The target was a DUF4314 domain-containing protein from Bradyrhizobium: MRKPPFANGDRIRLIAMVDDPAPVAPGTEGTVSGEPTFFDQSWDVPVQWDNGRTLSMVVPPDTAEKI

The starting antibody Fv, numbered sequentially along each chain, was: VH: QVQLVQSGAEVKKPGSSVKVSCKASGGDFSNRYDSWVRQAPGQGLEWMGWINPKNGETNYAQKFQGRVIITADESSNTAYMELNSLKSEDTAVYYCAKLVVFPGSGGPGQKHLLLVIWGQGTMVTVSS VL: DIVLTQTPLSLPVSLGDQASISCRSSQSLLDSDGKNQLHWYLQKPGQSPKLLIYKASKRLSGVPDRFSGSGSGTDFTLKISRVEAEDLGVYFCSQGLTSEKITFGAGTKLELK

This is the structural model for those sequences.
Amino acid sequence: MRKPPFANGDRIRLIAMVDDPAPVAPGTEGTVSGEPTFFDQSWDVPVQWDNGRTLSMVVPPDTAEKI
Amino acid sequence: QVQLVQSGAEVKKPGSSVKVSCKASGGDFSNRYDSWVRQAPGQGLEWMGWINPKNGETNYAQKFQGRVIITADESSNTAYMELNSLKSEDTAVYYCAKLVVFPGSGGPGQKHLLLVIWGQGTMVTVSS
Amino acid sequence: DIVLTQTPLSLPVSLGDQASISCRSSQSLLDSDGKNQLHWYLQKPGQSPKLLIYKASKRLSGVPDRFSGSGSGTDFTLKISRVEAEDLGVYFCSQGLTSEKITFGAGTKLELK
Repeated sequence: MRKPPFANGDRIRLIAMVDDPAPVAPGTEGTVSGEPTFFDQSWDVPVQWDNGRTLSMVVPPDTAEKI
Repeated sequence: QVQLVQSGAEVKKPGSSVKVSCKASGGDFSNRYDSWVRQAPGQGLEWMGWINPKNGETNYAQKFQGRVIITADESSNTAYMELNSLKSEDTAVYYCAKLVVFPGSGGPGQKHLLLVIWGQGTMVTVSS
Repeated sequence: DIVLTQTPLSLPVSLGDQASISCRSSQSLLDSDGKNQLHWYLQKPGQSPKLLIYKASKRLSGVPDRFSGSGSGTDFTLKISRVEAEDLGVYFCSQGLTSEKITFGAGTKLELK
């Protein structure tokens, strides 16, 4: 089993969100809101962003830092 | 290599039952559901239901509710689909498939389903 | 139930043609994350379906870049920029927006003229 890049409940800050038509802005903070799911060489990471958005990250290529 | 291998073809009489097996091998299937889909000759695809093999939770398409039983044996990576009270219109190829479940950011009830790896299919013929 | 309507049902082509297949949904397939839960499969003759495109536009690893998916909400398109012999078969759209149901379009048969 591969290790997810973040765990449910982690606080994160977005660095970059790639190829999304309506991305969350870099620097936005949020909380990982569920267990990440691995598929097709990427992790789908569900996030509740502090700005009210509920947009998942796809890692890679999206990047964030744990805070 | 990831592979789903199903049991062999079956010929059944109306009113009987069939149970098809689906064994997964060659990969990590943790956090995957098992699903069943059928295809009548020359027709499209029809979803029958899924099972979460970890906890036994099932969900059946309304058309099959009361006639289908989906089970799984997590220790052997094998799922089963039993269809009861067979009719001629149940003649089809029956596929198992793995489901990826995405837990969505909108809350715990926001699961999204994707069929990813399919078995080779099992032909079930129902004739008098 | 979410109904998916594919057009055309049969698409005759010559090798090298561009092909375009439509899938329309009776309800929006946009989830709370802004992702479209619409997927495309190819079933080659005598084979089980194989995933090509997921979440409307994401090509599964190993699928050639001549395949592309687009659209949002209720209207979706699969395009093949230059049809090859290995692309022949039946294309299905599918939705998995909720855990209660998966539904499929009726299929589009891509076949030689």

Every structure here was modeled, and every binding effect is a prediction rather than a measurement.

## Mutant 1

In the models, heavy V116K with light D33E appeared to be neutral. Heavy Lys116 still lay against target Phe39. Light Glu33 traded a hydrogen bond to target Ser56 for bonds to Thr54 and Leu55 and a salt bridge with Arg53. Heavy Ser105 and light Ser32 lost contacts, perhaps offsetting that, and the starting design remained the parent sequence.

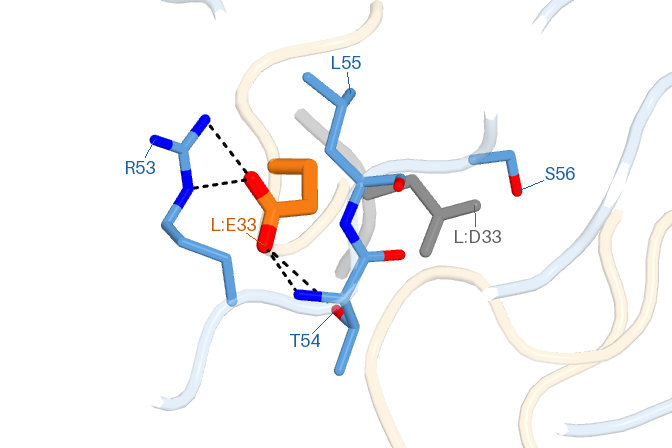
Light D33E, old side chain gray and new orange, is shown with target Arg53, Thr54, Leu55 and Ser56 in blue. Here and below, any dashes link polar atoms that lie close in one sampled model; the text follows the consensus of the predictions, so the two can differ.

## Mutant 2

Where heavy D28V and F102I were made, predicted affinity fell sharply, and the complex could not be modeled reliably. Heavy Asp28 had made no steady contact, whereas heavy Phe102, in CDR-H3, had rested against target Thr37, Phe39 and Asp44. Losing that broad ring was the likelier cause.

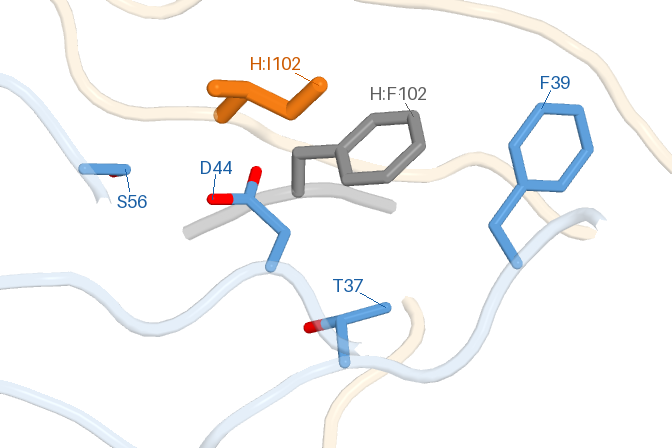
Heavy F102I is shown with target Thr37, Phe39, Asp44 and Ser56.

## Mutant 3

Next came heavy G106H with light L60D: predicted binding went far down, with no dependable pose to inspect. Heavy Gly106 had only grazed target Thr54, but light Leu60, in CDR-L2, had covered target Phe39 and Asp40. An aspartate there could both remove nonpolar packing and repel the target's carboxylate.

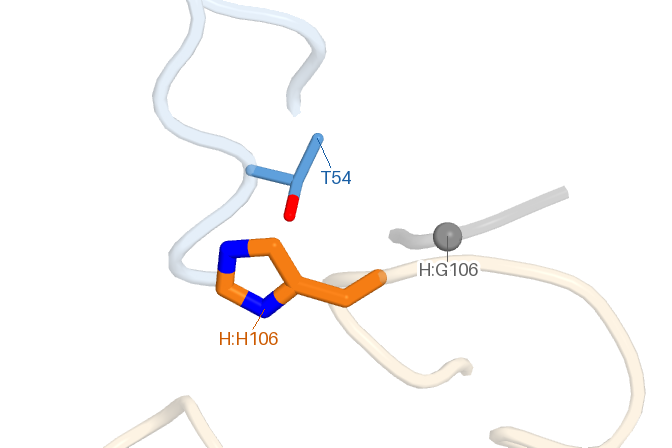
Heavy G106H is shown with target Thr54.

## Mutant 4

The predicted effect of heavy S105D with light G34L was better target engagement. In CDR-L1, light Leu34 reached target Pro21, adding nonpolar contact that glycine had lacked. Heavy Asp105 gave up the serine's hydrogen bonds to target Val47 and Ser56 and merely brushed Thr54. That hinted at the leucine, though neither mutation was tested alone. Both entered the parent sequence.

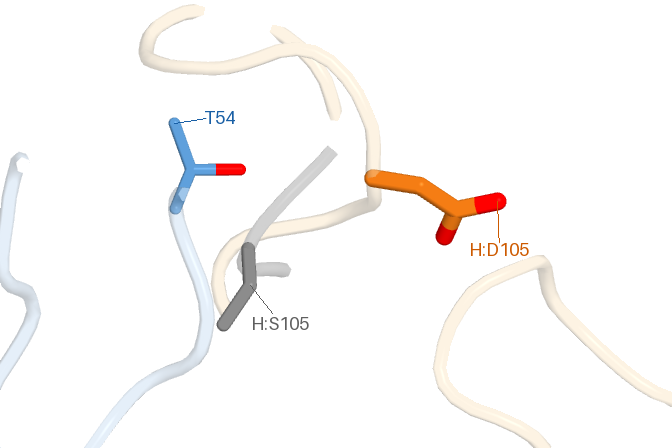
Heavy S105D is shown near target Thr54, with the old binder laid onto the new pose.

## Mutant 5

Heavy N31R with G106R was flagged for a large predicted affinity loss. In CDR-H1, Asn31 had hydrogen-bonded to the backbone of target Pro36 and leaned on Thr37; arginine made only a hydrogen bond to that threonine. Heavy Arg106 found no steady partner. Either long, charged side chain may have fitted poorly.

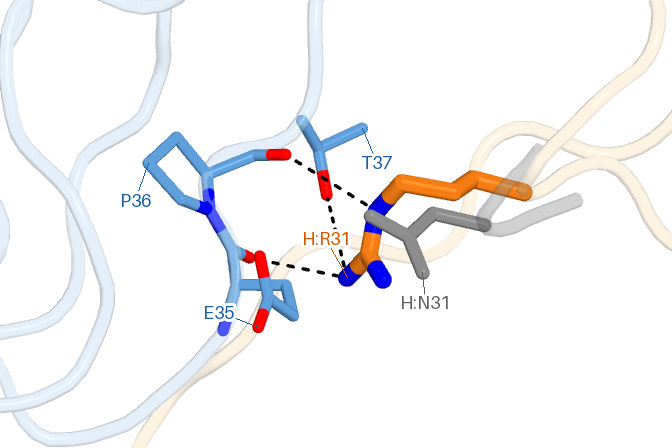
Heavy N31R is shown with target Glu35, Pro36 and Thr37.

## Mutant 6

The heavy N52D and V116A mutant was predicted to bind about as strongly as the parent sequence, which was kept. Heavy position 52, in CDR-H2, had no steady contact either way. Heavy Ala116 still met target Phe39, suggesting that valine's extra bulk was dispensable.

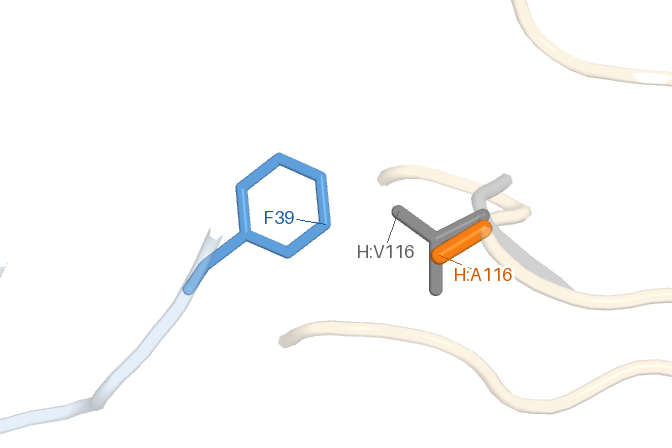
Heavy V116A is shown with target Phe39.

## Mutant 7

By the calculations, heavy G107F with light L60A appeared to compromise binding severely. Heavy Phe107 lost the glycine's backbone hydrogen bond to target Thr54. Light Ala60 no longer reached target Phe39 and scarcely met Asp40, while light Ser61 lost its bond to target Gln41. As in mutant 3, removing the leucine was a plausible cause.

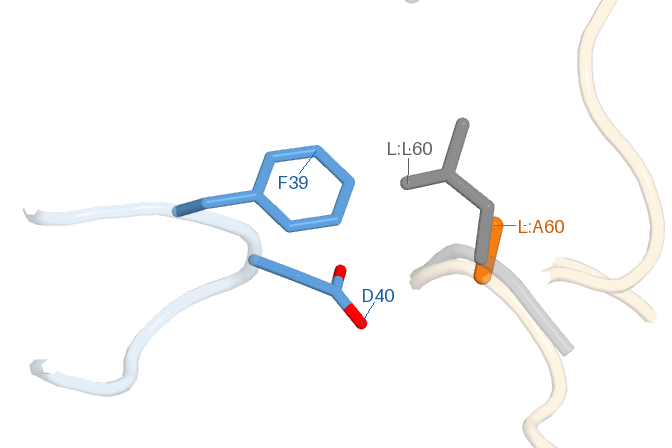
Light L60A is shown with target Phe39 and Asp40.

## Mutant 8

With heavy R32Y and G104S, computed affinity climbed. Heavy Tyr32 kept the arginine's hydrogen bond to the backbone of target Phe38 and added packing against Thr37. In CDR-H3, the backbone of Ser104 bonded to target Thr54, and neighboring heavy Asp105 settled against target Arg53. Either mutation could have helped, and both joined the parent sequence.

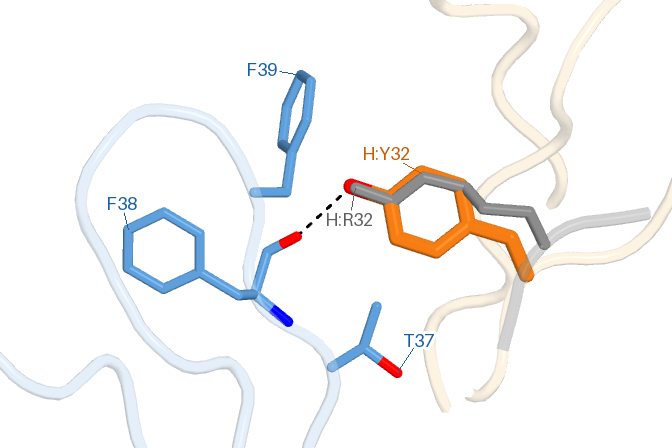
Heavy R32Y is shown with target Thr37, Phe38 and Phe39.

## Mutant 9

As for heavy Y32H and V116P with light Y54V, predicted binding went down steeply. Heavy His32 lost the bond to target Phe38, perhaps for lack of reach. Light Val54, in the framework, gave up the tyrosine's hydrogen bond to target Asp40 and most of its contact with Phe39. Heavy Pro116 still met that ring, but heavy Val100 no longer did, so the blame could not be assigned to one mutation.

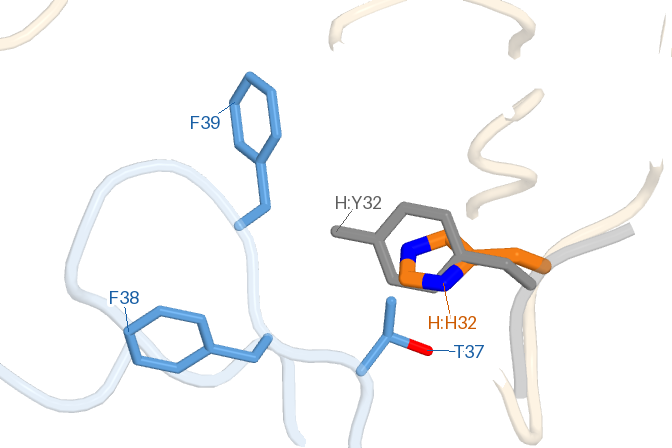
Heavy Y32H is shown with target Thr37, Phe38 and Phe39.

## Mutant 10

Heavy V116A with light K101Y left modeled target engagement comparable to that of the parent sequence. Alanine again sufficed to touch target Phe39, and light position 101, in CDR-L3, had no lasting contact before or after. Neither mutation was kept.

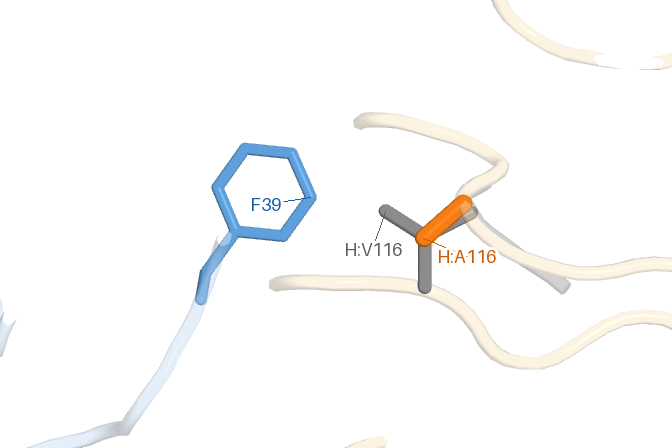
Heavy V116A is shown beside target Phe39.

## Mutant 11

For heavy V116A with light E100S, the forecast was little change in affinity. The alanine met target Phe39, and light position 100 stayed unengaged. Heavy Ser104 lost its bond to target Thr54, and heavy Asp105 a salt bridge with target Arg53, so the contacts did not fully explain the tie. The parent sequence stood.

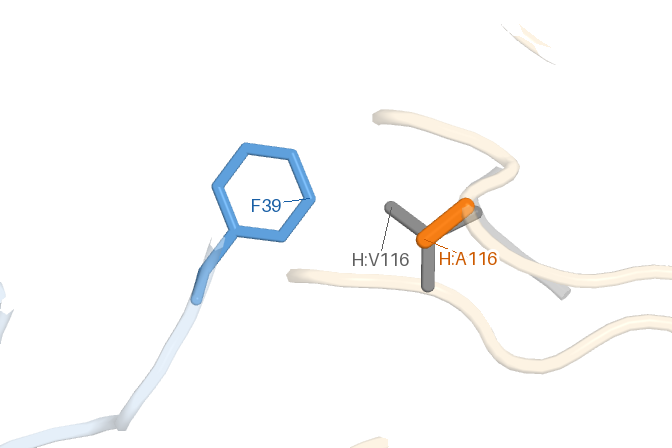
Target Phe39 is shown with heavy V116A.

## Mutant 12

The mutant carrying heavy D105I and light D33F was expected to bind far less strongly than the parent sequence. Heavy Asp105 had paired with target Arg53 and hydrogen-bonded to the backbone of Thr54 and Leu55, which a nonpolar side chain cannot do. Light Phe33 found target Pro46, Thr54 and Ser56, but the pose shifted. Heavy Tyr32 lost its contacts and heavy Phe102 left target Phe39, apparently adding to the cost.

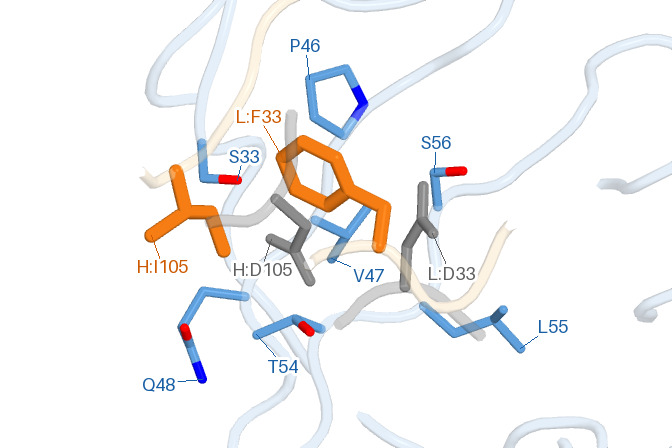
Light D33F and heavy D105I are shown with target Pro46, Thr54, Leu55 and Ser56, with the old binder laid onto the new pose.

## Mutant 13

According to the models, heavy N31Y and P103L with light Y54N appeared to weaken binding greatly. The pose moved, with heavy Tyr31 reaching target Arg2 and Trp43, while heavy Leu103 stayed on target Pro46. Heavy Tyr32 came off target Thr37 and Phe38, and light Asn54 lacked the tyrosine's bond to target Asp40. The new contacts seemed poor substitutes for the old.

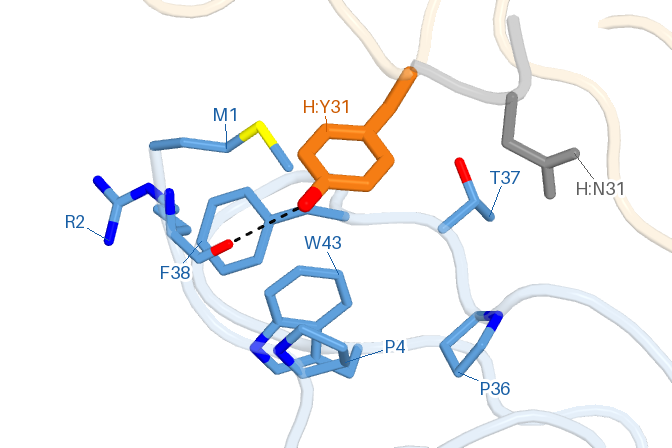
Heavy N31Y is shown with target residues including Arg2, Thr37, Phe38 and Trp43.

## Mutant 14

Where heavy F102K and D105H were combined with light S61T, predicted affinity dropped a long way. Heavy Lys102 gained a salt bridge with target Asp44 but lost the packing against Phe39. Heavy His105 bonded to target Thr54 but lacked the charge pair with Arg53. Light Thr61 kept most of the serine's contacts, making the heavy mutations the stronger suspects.

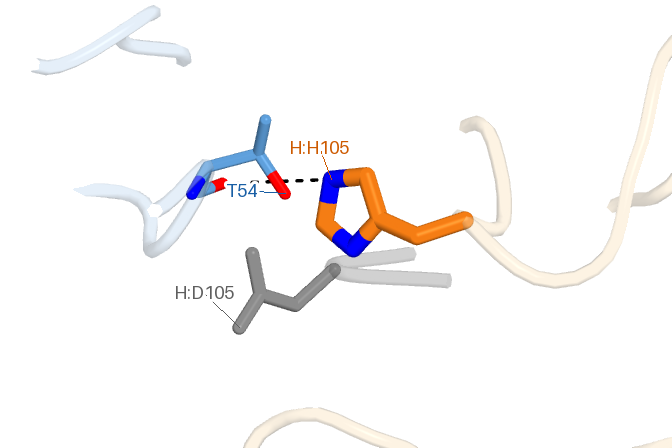
Heavy D105H is shown near target Thr54, with the old binder laid onto the new pose.

## Mutant 15

Then came heavy Y32R with V100I: predicted binding stayed put, as did the parent sequence. Heavy Arg32 kept the bond to target Phe38 but lost the packing against Thr37, while heavy Ile100 touched both target Thr37 and Phe39. Isoleucine may have compensated, or the tyrosine ring may have mattered little.

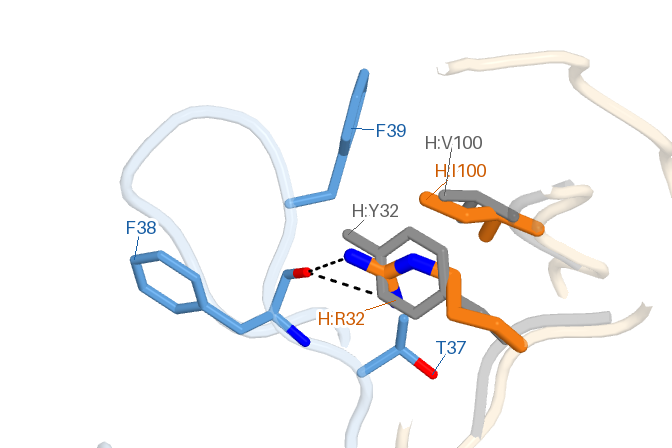
Heavy Y32R and V100I are shown with target Thr37, Phe38 and Phe39.

## Mutant 16

The computed effect of heavy G107F and Q110E with light Q37Y was improved engagement, and all three passed into the parent sequence. The contacts explained little: heavy Phe107 only skimmed target Thr54, and the other two had no steady partner. The backbone of heavy Gly106 gained a bond to target Thr54, so CDR-H3 may have settled differently. Tolerance of G107F also pointed back to light L60A as the trouble in mutant 7.

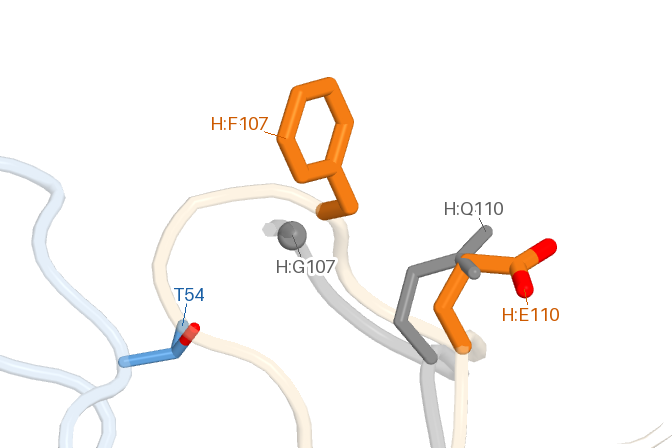
Heavy G107F and Q110E are shown with target Thr54.

## Mutant 17

Heavy N52D and K111L with light E100S registered as roughly neutral for predicted affinity. None of these positions steadily touched the target before or after. Heavy Asn31 picked up contact with target Glu35 to no evident benefit, and the parent sequence was unchanged.

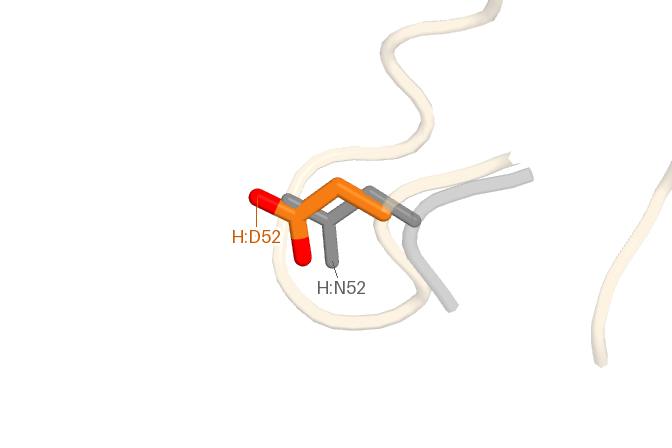
Heavy N52D is shown with no target residue close enough to draw.

## Mutant 18

The heavy Y32S and D105S mutant was predicted to bind much more weakly than the parent sequence. Heavy Ser32 was apparently too short to reach target Thr37 and Phe38. Heavy Ser105 could not form the salt bridge with target Arg53, and heavy Ser104 and Gly106 lost their backbone bonds to target Thr54, suggesting that the aspartate had helped hold the loop in place.

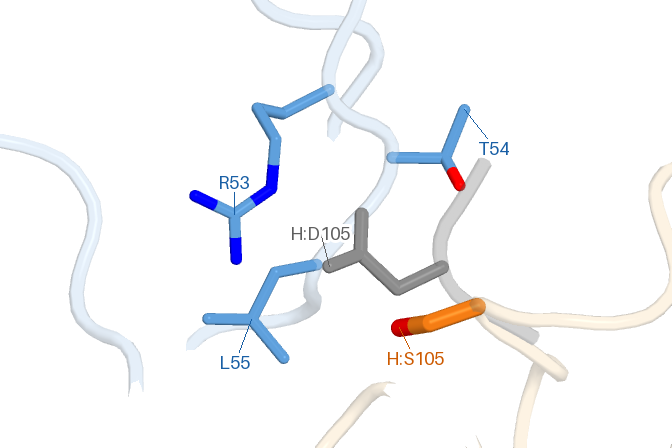
Heavy D105S is shown with target Arg53, Thr54 and Leu55.

## What the predictions favored

The best design was mutant 16, carrying heavy R32Y, G104S, S105D, G107F and Q110E with light G34L and Q37Y. It was predicted to bind far better than the starting design, with a confidently modeled interface.

Its sequence was: VH: QVQLVQSGAEVKKPGSSVKVSCKASGGDFSNYYDSWVRQAPGQGLEWMGWINPKNGETNYAQKFQGRVIITADESSNTAYMELNSLKSEDTAVYYCAKLVVFPSDGFPGEKHLLLVIWGQGTMVTVSS VL: DIVLTQTPLSLPVSLGDQASISCRSSQSLLDSDLKNYLHWYLQKPGQSPKLLIYKASKRLSGVPDRFSGSGSGTDFTLKISRVEAEDLGVYFCSQGLTSEKITFGAGTKLELK

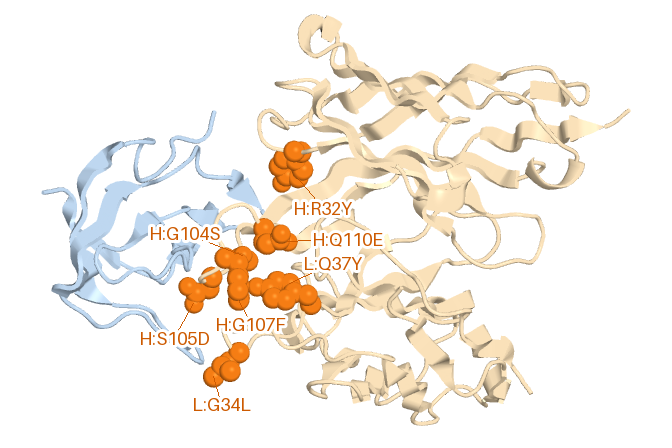
The final complex is shown with the target pale blue, the binder pale orange and the side chains changed from the start as orange spheres.

The predictions favored a nonpolar enclosure for target Phe39, built from heavy Val100, Phe102, Leu114 and Val116 with light Tyr54 and Leu60. Heavy position 116 was forgiving, accepting alanine or lysine. At the rim, light Tyr54 and Ser61 supplied hydrogen bonds to target Asp40. Along target Pro36 to Phe38, the models preferred a compact, polar asparagine at heavy 31 and a long hydrogen-bond donor, tyrosine or arginine, at heavy 32.

At target Arg53 to Leu55, they favored a carboxylate at heavy 105, flanked by small residues whose backbones bonded to target Thr54. Nonpolar light Leu34 covered target Pro21 and Ala22, while positive light Lys35 paired with target Asp20.

The predictions argued against removing the rings at heavy 102 and light 54, shrinking or charging light 60, enlarging heavy 31, shortening heavy 32 and replacing heavy Asp105. Because mutations always came in groups, each of these preferences remained an inference.